# Fitting an antibody Fv to a DUF6922 domain

The site on this DUF6922 domain-containing protein from Bacteroidota poses a mixed chemical problem. Its largely helical surface sets aromatic side chains beside an arginine and several carboxylates, so a binder has to cover nonpolar surface while accommodating charges of both signs.

Target: MKLTKFSNHLFWDVNRDQLDLEKDKSFIIHRVLTYGLWQDWLLIRDYFGVDDIAQTAMKFKELDSKSLAFISAVSETDVHKFRCYITKQSVPKHWNF

Starting Fv: VH: QVQLQESGPGLVKPSQTLSLTCTVSGYSITDGGAWNWIRQHPGKGLEWIGYISYSGSTSYNPSLKSRVTISRDTSKNQFSLKLSSVTAADTAVYYCARIEALGDYWGQGTLVTVSS VL: DVVMTQSPLSLPVTLGQPASISCRSSQSVPTFGGIAELEWFQQRPGQSPRLLIYGTSYRASGVPDRFSGSGSGTDFTLKISRVEAEDVGVYYCYQRQPGYQTFGQGTKLEIK

Here is the predicted structure of the unmutated complex.
């Protein structure tokens, strides 16, 4: 799989030519889960596999709720295993004013 | 062109270990993807057994997990299935496969009969 | 875990007529970018399965446009607009999960 197949908007702020699928795996997966289109998801799904993606995503300090729900559901990984979920549970909630 | 082919004994006795090998040509099993074993019982539907990923990680069907081992030999570009303690209920056609969104690759299937 | 239930299990069809196969998931099928991760496979008699539809409605390479997929949530449909003799076989819906990949029971399409 070549990095040129990913949507242009994913790597706007970095030199795409210097990215490596294995060395930059966590960064690439985070960008695709957060900002990817369906075809970007297919690229990482077919290359890494859902289980590997979930294992990587469990270590993310932050991940938005929609992306977390998706990877938790598609991998059948309990949401409580994700670092970003634990972090969100420890943040005090605010009253709406 | 990517090709997958199953090989192994067609007859296995009860309580023994079923052992199959998938030989992959036209693609390296370490260059991404999940390399699957899927079976089909006579006159019935498809059942996923498990996979080994390009990195060597495995995932197994929970109903079979206690009896299944999937492994690979990257120097031969092969991955293998071992299913222990077989019974007649394990009689099936066994497929190796890689499934991609824009194309899939399956072996031709091999019948394994578990019989005395 | 997720159970995929197909209906009907046997589908006799007259050549040239439409066919419709339903698939229901016990849980909502995950979506990415609004697209549900639901696939269909075709297995012709004596052949290995092949991917027919991915992402609910995208045809795999070489699949004729008389095949279409639709659906969302828990309910999905495969349609054949005009059945041809080569369409005889078993059709499976399928959902990917890394610890549990689930096929439906299969729908056997036959010519009357």
């Amino acid at each position: 799989m070549k990095l040129t197949k990913f949507s242009n908007h994913l790597f706007w702020d970095v030199n795409r030519d210097q990215l490596d699928l294995e060395k930059d795996k966590s960064f690439i997966i985070h960008r695709v889960l957060t900002y990817g289109l369906w075809q970007d998801w297919l690229l990482i799904r077919d290359y890494f596999g859902v289980d590997d993606i979930a294992q990587t995503a469990m270590k993310f300090k932050e991940l938005d709720s929609k992306s977390l729900a998706f990877i938790s559901a598609v991998s059948e990984t309990d949401v409580h295993k994700f670092r970003c979920y634990i972090t969100k549970q420890s943040v005090p909630k605010h009253w709406n004013f | 062109q990517v090709q997958l082919q199953e090989s192994g004994p067609g007859l296995v006795k009860p309580s023994q270990t079923l052992s199959l090998t998938c030989t992959v040509s036209g693609y390296s099993i370490t260059d991404g993807g999940a390399w699957n074993w899927i079976r089909q019982h006579p006159g019935k539907g498809l059942e996923w057994i498990g996979y080994i990923s390009y990195s060597g990680s495995t995932s197994y069907n929970p109903s079979l997990k206690s009896r299944v081992t999937i492994s690979r030999d990257t120097s031969k570009n092969q991955f293998s299935l071992k299913l222990s303690s077989v019974t007649a209920a394990d009689t099936a056609v066994y497929y190796c496969a890689r499934i991609e969104a824009l194309g899939d690759y399956w072996g031709q299937g091999t019948l394994v009969t578990v019989s005395s | 875990d997720v159970v995929m239930t197909q209906s009907p299990l046997s589908l006799p069809v007259t050549l040239g007529q439409p066919a419709s196969i339903s698939c229901r998931s016990s849980q909502s099928v995950p979506t990415f970018g609004g697209i549900a991760e639901l696939e269909w496979f075709q297995q012709r008699p004596g052949q290995s399965p092949r991917l027919l539809i991915y992402g609910t409605s995208y045809r795999a390479s070489g699949v004729p446009d008389r095949f279409s997929g639709s659906g969302s949530g828990t309910d999905f449909t495969l349609k054949i607009s005009r059945v041809e003799a080569e369409d005889v076989g078993v059709y499976y819906c399928y959902q990917r999960q890394p610890g549990y990949q689930t096929f439906g029971q299969g729908t056997k399409l036959e010519i009357k």

All structures here are predicted, and every effect on binding is a computed judgment of the modelled interface, not a measurement. Numbering is sequential along each chain. Antibody residues are marked heavy or light, and unmarked contact partners belong to the target. Each design is compared with the parent sequence, the best one so far.

## 1. Light I35F and R96Y

Light I35 in CDR-L1 rests on target W38, while light R96 in CDR-L3 lies against R45 despite their like charge. The design ranks far lower, with no reliable pose. Relieving that repulsion looks sensible, but either new ring may fit poorly.

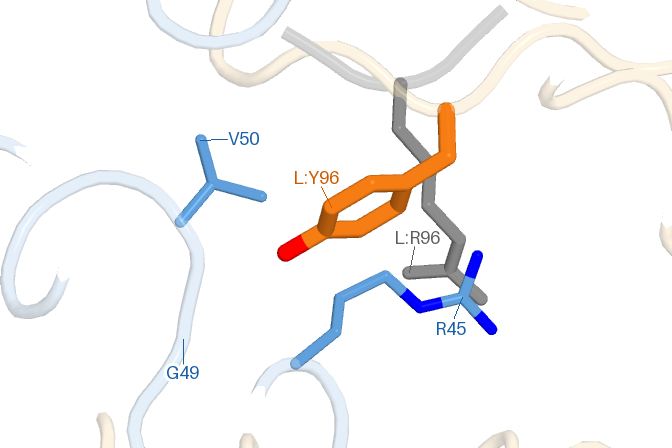
Light R96Y near target R45, G49 and V50, with the old side chain gray, the new one orange and target residues blue. Each close-up shows one of several predicted models, with close polar atoms joined by dashes; only those that persist from model to model count as bonds in the text.

## 2. Light T31D and P98G

Light T31 grazes target F70, and light P98 sits on V50, D51 and S75. The ranking is essentially unchanged, and the parent sequence stays. Light D31 remains peripheral, while light G98 trades the proline's packing for a backbone hydrogen bond to V74, perhaps an even exchange.

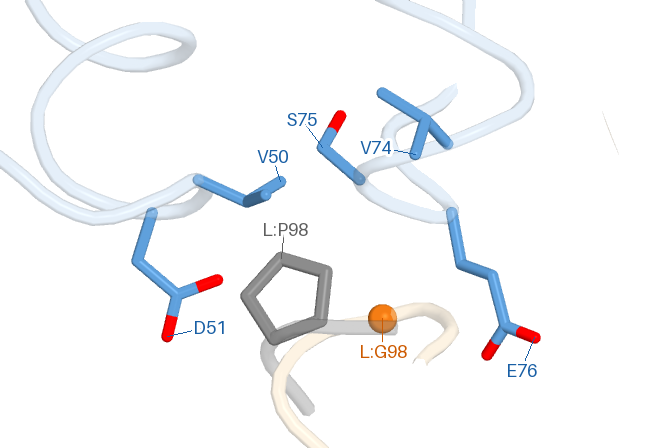
Light P98G near target V50, D51, V74 and S75.

## 3. Heavy I99R, light I35L and P98L

Heavy I99 in CDR-H3 only brushes target D46, light I35 contacts W38, and light P98 meets V50, D51 and S75. Together the mutations are computed to be strongly unfavorable. The model cannot place the Fv with confidence, leaving the cause unresolved.

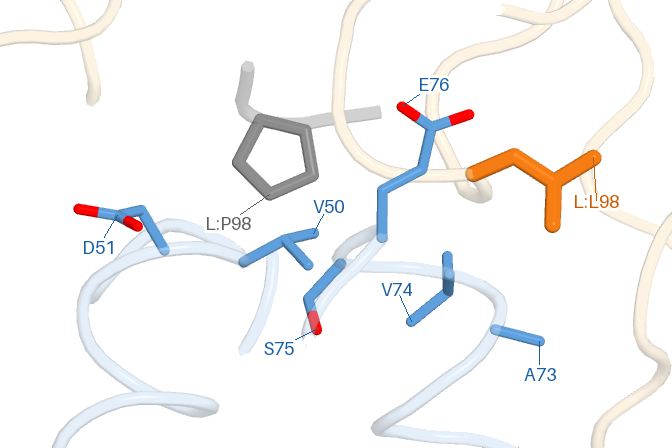
Light P98L laid onto the parent's pose, near target V50, D51 and S75.

## 4. Light F32N and E39M

Light F32 nestles among target L33, G36, L37, W38, W41 and F70, and light E39 forms a salt bridge with R45. This design falls far below the parent sequence and yields no convincing complex. Losing a ring from a hydrophobic pocket, or losing the charge pair, could account for that.

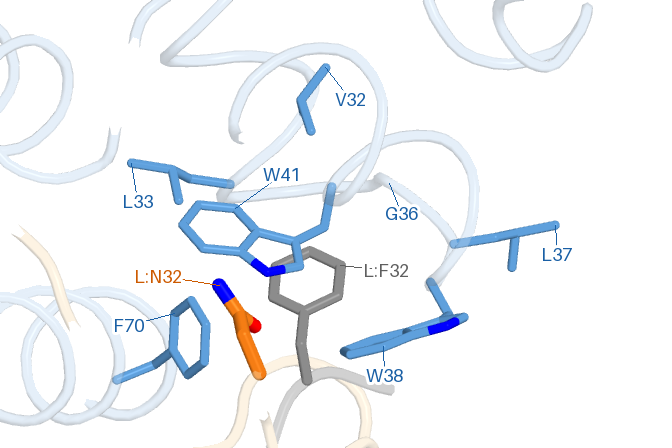
Light F32N laid onto the parent's pose, among target L33, W38, W41 and F70.

## 5. Heavy S57R and E100D, light T31A

Heavy S57 in CDR-H2 has no stable contact, heavy E100 leans on target D46, and light T31 skims F70. The combination ranks higher and becomes the parent sequence. Heavy R57 now forms a salt bridge with D52 and packs against Q55, while light Y58 gains contact with W38. Heavy D100 still faces the like charge of D46, and light A31 stays marginal. The new charge pair is a plausible contributor, though it is not isolated.

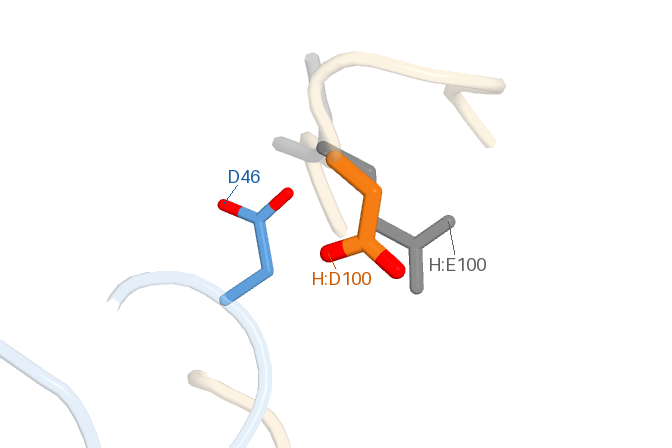
Heavy E100D beside target D46.

## 6. Heavy D31N, light P30N and F32L

Heavy D31 in CDR-H1 just reaches target Y47. Light P30 covers F70, A73 and V74, next to light F32 in its pocket. The computed effect is strongly unfavorable, and no dependable pose emerges. Reshaping both nonpolar CDR-L1 contacts at once may undermine the loop's seating.

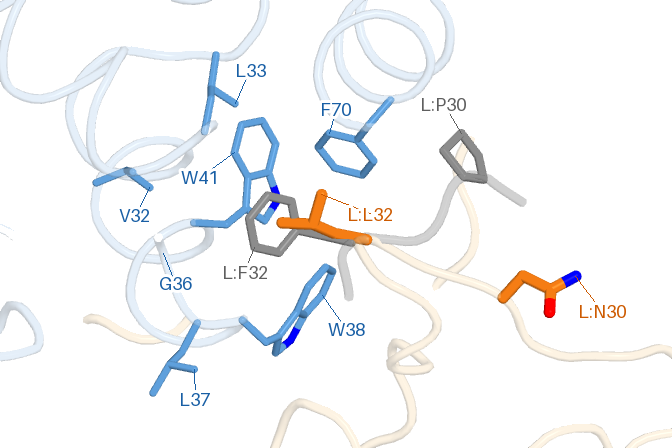
Light F32L and P30N near target L33, W38, W41 and F70.

## 7. Light Q97R and Y100S

Light Q97 and Y100, both in CDR-L3, lie against target E76. Changing them is computed to be favorable, and both mutations carry forward. Light R97 keeps the E76 contact, light S100 makes no persistent contact, and heavy R57 loses its salt bridge to D52. Positive charge beside the glutamate may help, but so may removing the tyrosine's bulk.

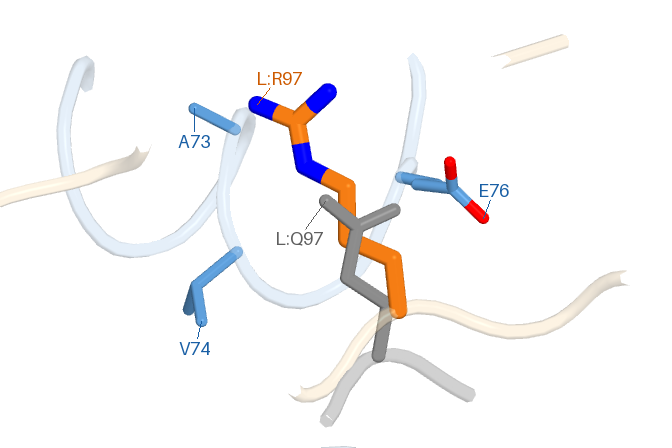
Light Q97R near target A73, V74 and E76.

## 8. Light F32Y and Y58F

Light F32 occupies the hydrophobic pocket, and light Y58 in CDR-L2 touches target W38. Although it only adds one hydroxyl and removes another, the design ranks far lower and has no trustworthy pose. The pocket may lack room or a polar partner for a hydroxyl, though light F58 could also be responsible.

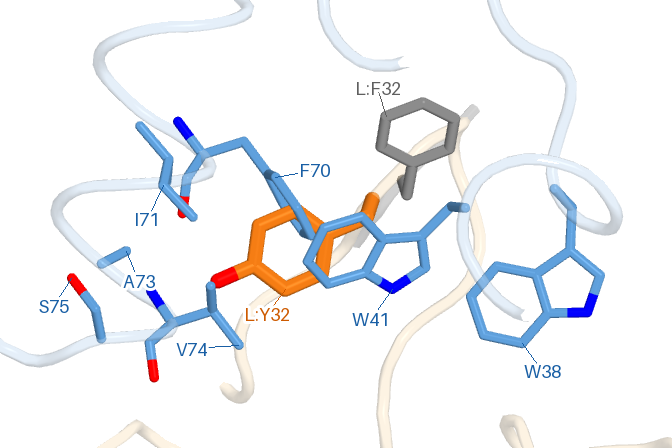
Light F32Y laid onto the parent's pose, near target W38, W41 and F70.

## 9. Heavy D31S and L102Y

Heavy D31 makes glancing contact with target Y47, and heavy L102 in CDR-H3 has no consistent partner. The pair ranks higher, giving a new parent sequence. Neither replacement adds a contact. Elsewhere, heavy R57 regains its salt bridge with D52, and heavy G33 loses a backbone hydrogen bond to D46. The benefit may be indirect, through loop shape or less negative charge near an acidic surface.

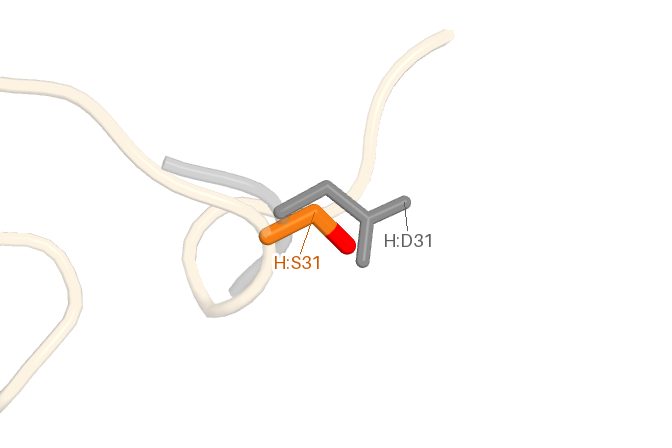
Heavy D31S, with no target residue close enough to be drawn.

## 10. Heavy S53W and light P98G

Heavy S53 in CDR-H2 lightly touches target F48 and D52, while light P98 rests on V50 and S75. These mutations are computed to be unfavorable. Heavy W53 spreads across D46, Y47, F48 and G49, and light G98 again hydrogen bonds to V74. However, heavy S55 loses its hydrogen bond to D52, and heavy R57 loses its D52 salt bridge and Q55 packing. Since light G98 was tolerated in design 2, I suspect the tryptophan displaces CDR-H2.

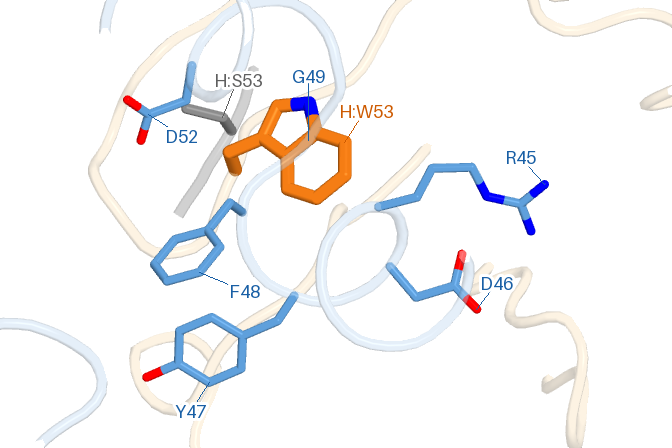
Heavy S53W near target D46, Y47, F48 and D52.

## 11. Light E37L and G99K

Light E37 packs against target W38 and W41, hydrogen bonds to W41 and forms a salt bridge with R45. Light G99 grazes E76. The result ranks far lower. Light L37 contacts both tryptophans and F70 but cannot make the polar bonds, and light P30 slips off F70 and A73. New interactions, including a backbone hydrogen bond from light K99 to E76 and a salt bridge from light R96 to D46, apparently do not compensate.

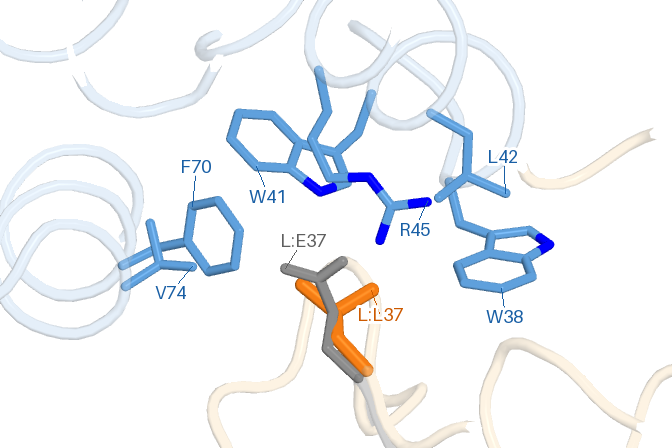
Light E37L near target W38, W41, R45 and F70.

## 12. Heavy S53G and light F32L

Heavy S53 borders target F48 and D52, and light F32 fills its pocket. Shrinking both is computed to be strongly unfavorable. Heavy G53 has no lasting contact, while light L32 retains W38, W41 and F70 but no longer reaches L33, G36 or L37. An underfilled pocket is the likely cost, although glycine may also loosen CDR-H2.

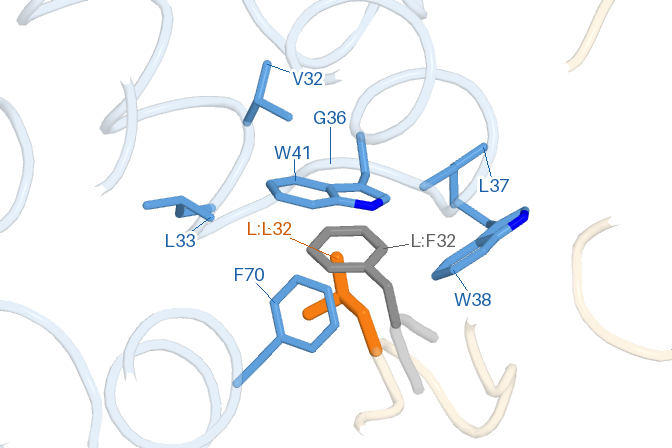
Light F32L among target L33, G36, L37, W38, W41 and F70.

## 13. Heavy R57S and D100E

Heavy R57 lies along target D51, D52 and Q55, forming a salt bridge with D52, and heavy D100 abuts D46. Restoring the starting residues drops the design far down the ranking. Heavy S57 loses those contacts, whereas heavy E100 meets D46 much as the aspartate does. This supports the heavy-chain pair from design 5, with the arginine the likelier contributor.

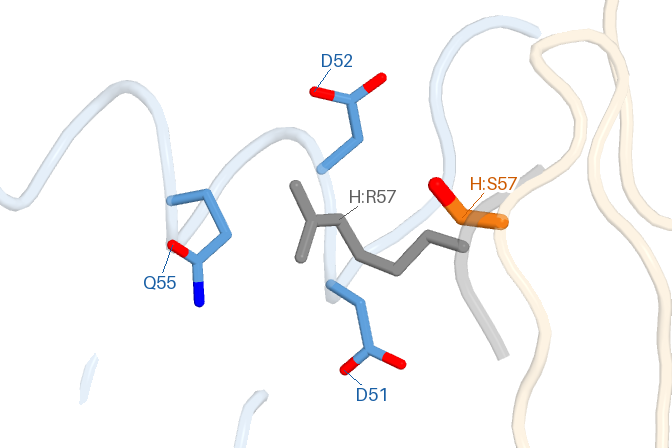
Heavy R57S near target D51, D52 and Q55.

## 14. Heavy S53W, light E37L and P98G

Heavy S53 sits at the edge of target F48 and D52, light E37 bonds to W41 and R45, and light P98 contacts V50 and S75. The trio is computed to be strongly unfavorable, with no well-defined pose. The disruptions seen in designs 10 and 11 may be compounding across the two chains.

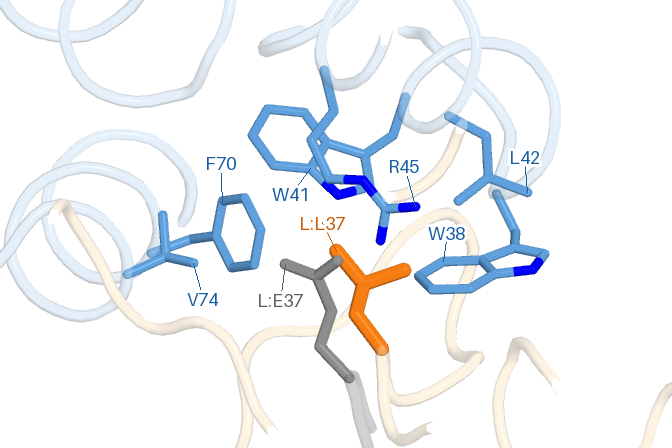
Light E37L laid onto the parent's pose, near target W38, W41 and R45.

## 15. Heavy T58H, light P30V and G99Y

Heavy T58 brushes target D51, light P30 covers F70, A73 and V74, and light G99 skims E76. This design ranks far lower. Light Y99 hydrogen bonds to D51, but light V30 misses A73 and heavy H58 has no steady partner. Heavy Y54 also lets go of E22, and heavy S55 loses its bond to D52, suggesting that CDR-H2 has shifted.

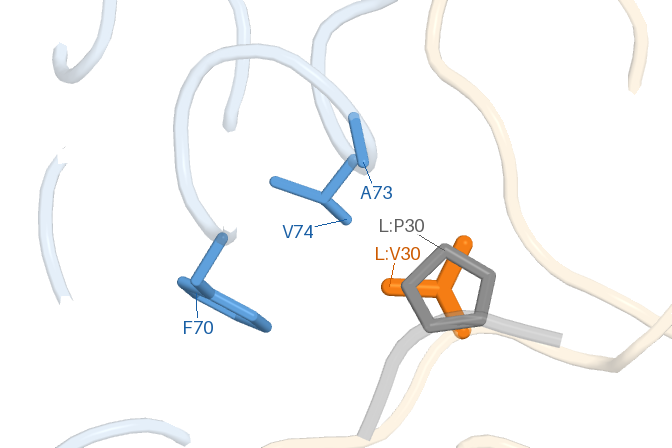
Light P30V near target F70, A73 and V74.

## 16. Heavy S31Y and light F32N

Heavy S31 makes slight contact with target Y47, and light F32 sits in the pocket lined by W38, W41 and F70. The mutations are computed to be strongly unfavorable, leaving the pose uncertain. As in design 4, a small polar amide probably suits this pocket poorly, though the added tyrosine may contribute.

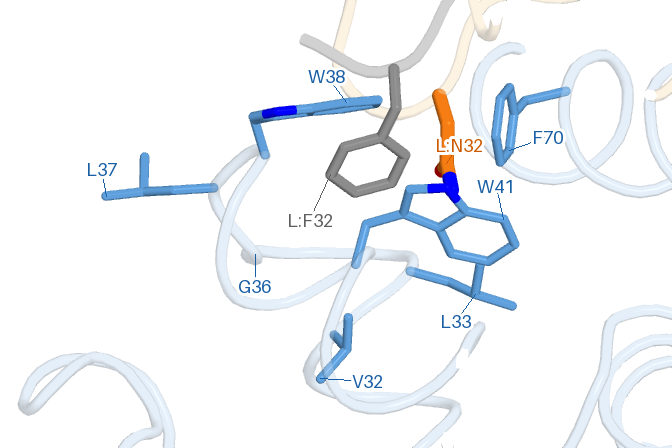
Light F32N laid onto the parent's pose, among target L33, W38, W41 and F70.

## What the target wants

Design 9 is the best overall, ranking far higher than the start with a confidently predicted interface. It carries heavy D31S, S57R, E100D and L102Y, with light T31A, Q97R and Y100S.

Final Fv: VH: QVQLQESGPGLVKPSQTLSLTCTVSGYSITSGGAWNWIRQHPGKGLEWIGYISYSGRTSYNPSLKSRVTISRDTSKNQFSLKLSSVTAADTAVYYCARIDAYGDYWGQGTLVTVSS VL: DVVMTQSPLSLPVTLGQPASISCRSSQSVPAFGGIAELEWFQQRPGQSPRLLIYGTSYRASGVPDRFSGSGSGTDFTLKISRVEAEDVGVYYCYQRRPGSQTFGQGTKLEIK

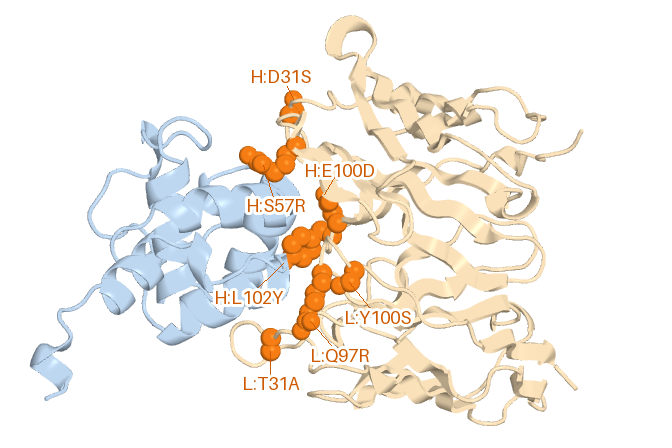
The final complex, with the target pale blue, the binder pale orange and side chains that differ from the start as orange spheres.

On the hydrophobic side, the predictions favor phenylalanine at light 32, with proline at light 30 and light I35 and Y58 against target W38. Every design replacing that phenylalanine ranks far lower, although each carries other mutations too. Target W41 and R45 appear to want carboxylates, with light E37 bonding to both and light E39 to the arginine.

At the acidic patches, the predictions favor arginines and small hydrogen-bond donors. In the final model, heavy R57 and S55 engage target D52, heavy Y51 and S59 bond to D51, and light R97 and S100 now make a salt bridge and a hydrogen bond to E76. Heavy Y54 bonds to E22 while packing on Y47 and F48.

The predictions argue against shrinking light 32 or making it polar, stripping the carboxylates around target R45, and crowding CDR-H2 with a large ring at heavy 53. New contacts seem to count for little when they come at the expense of these.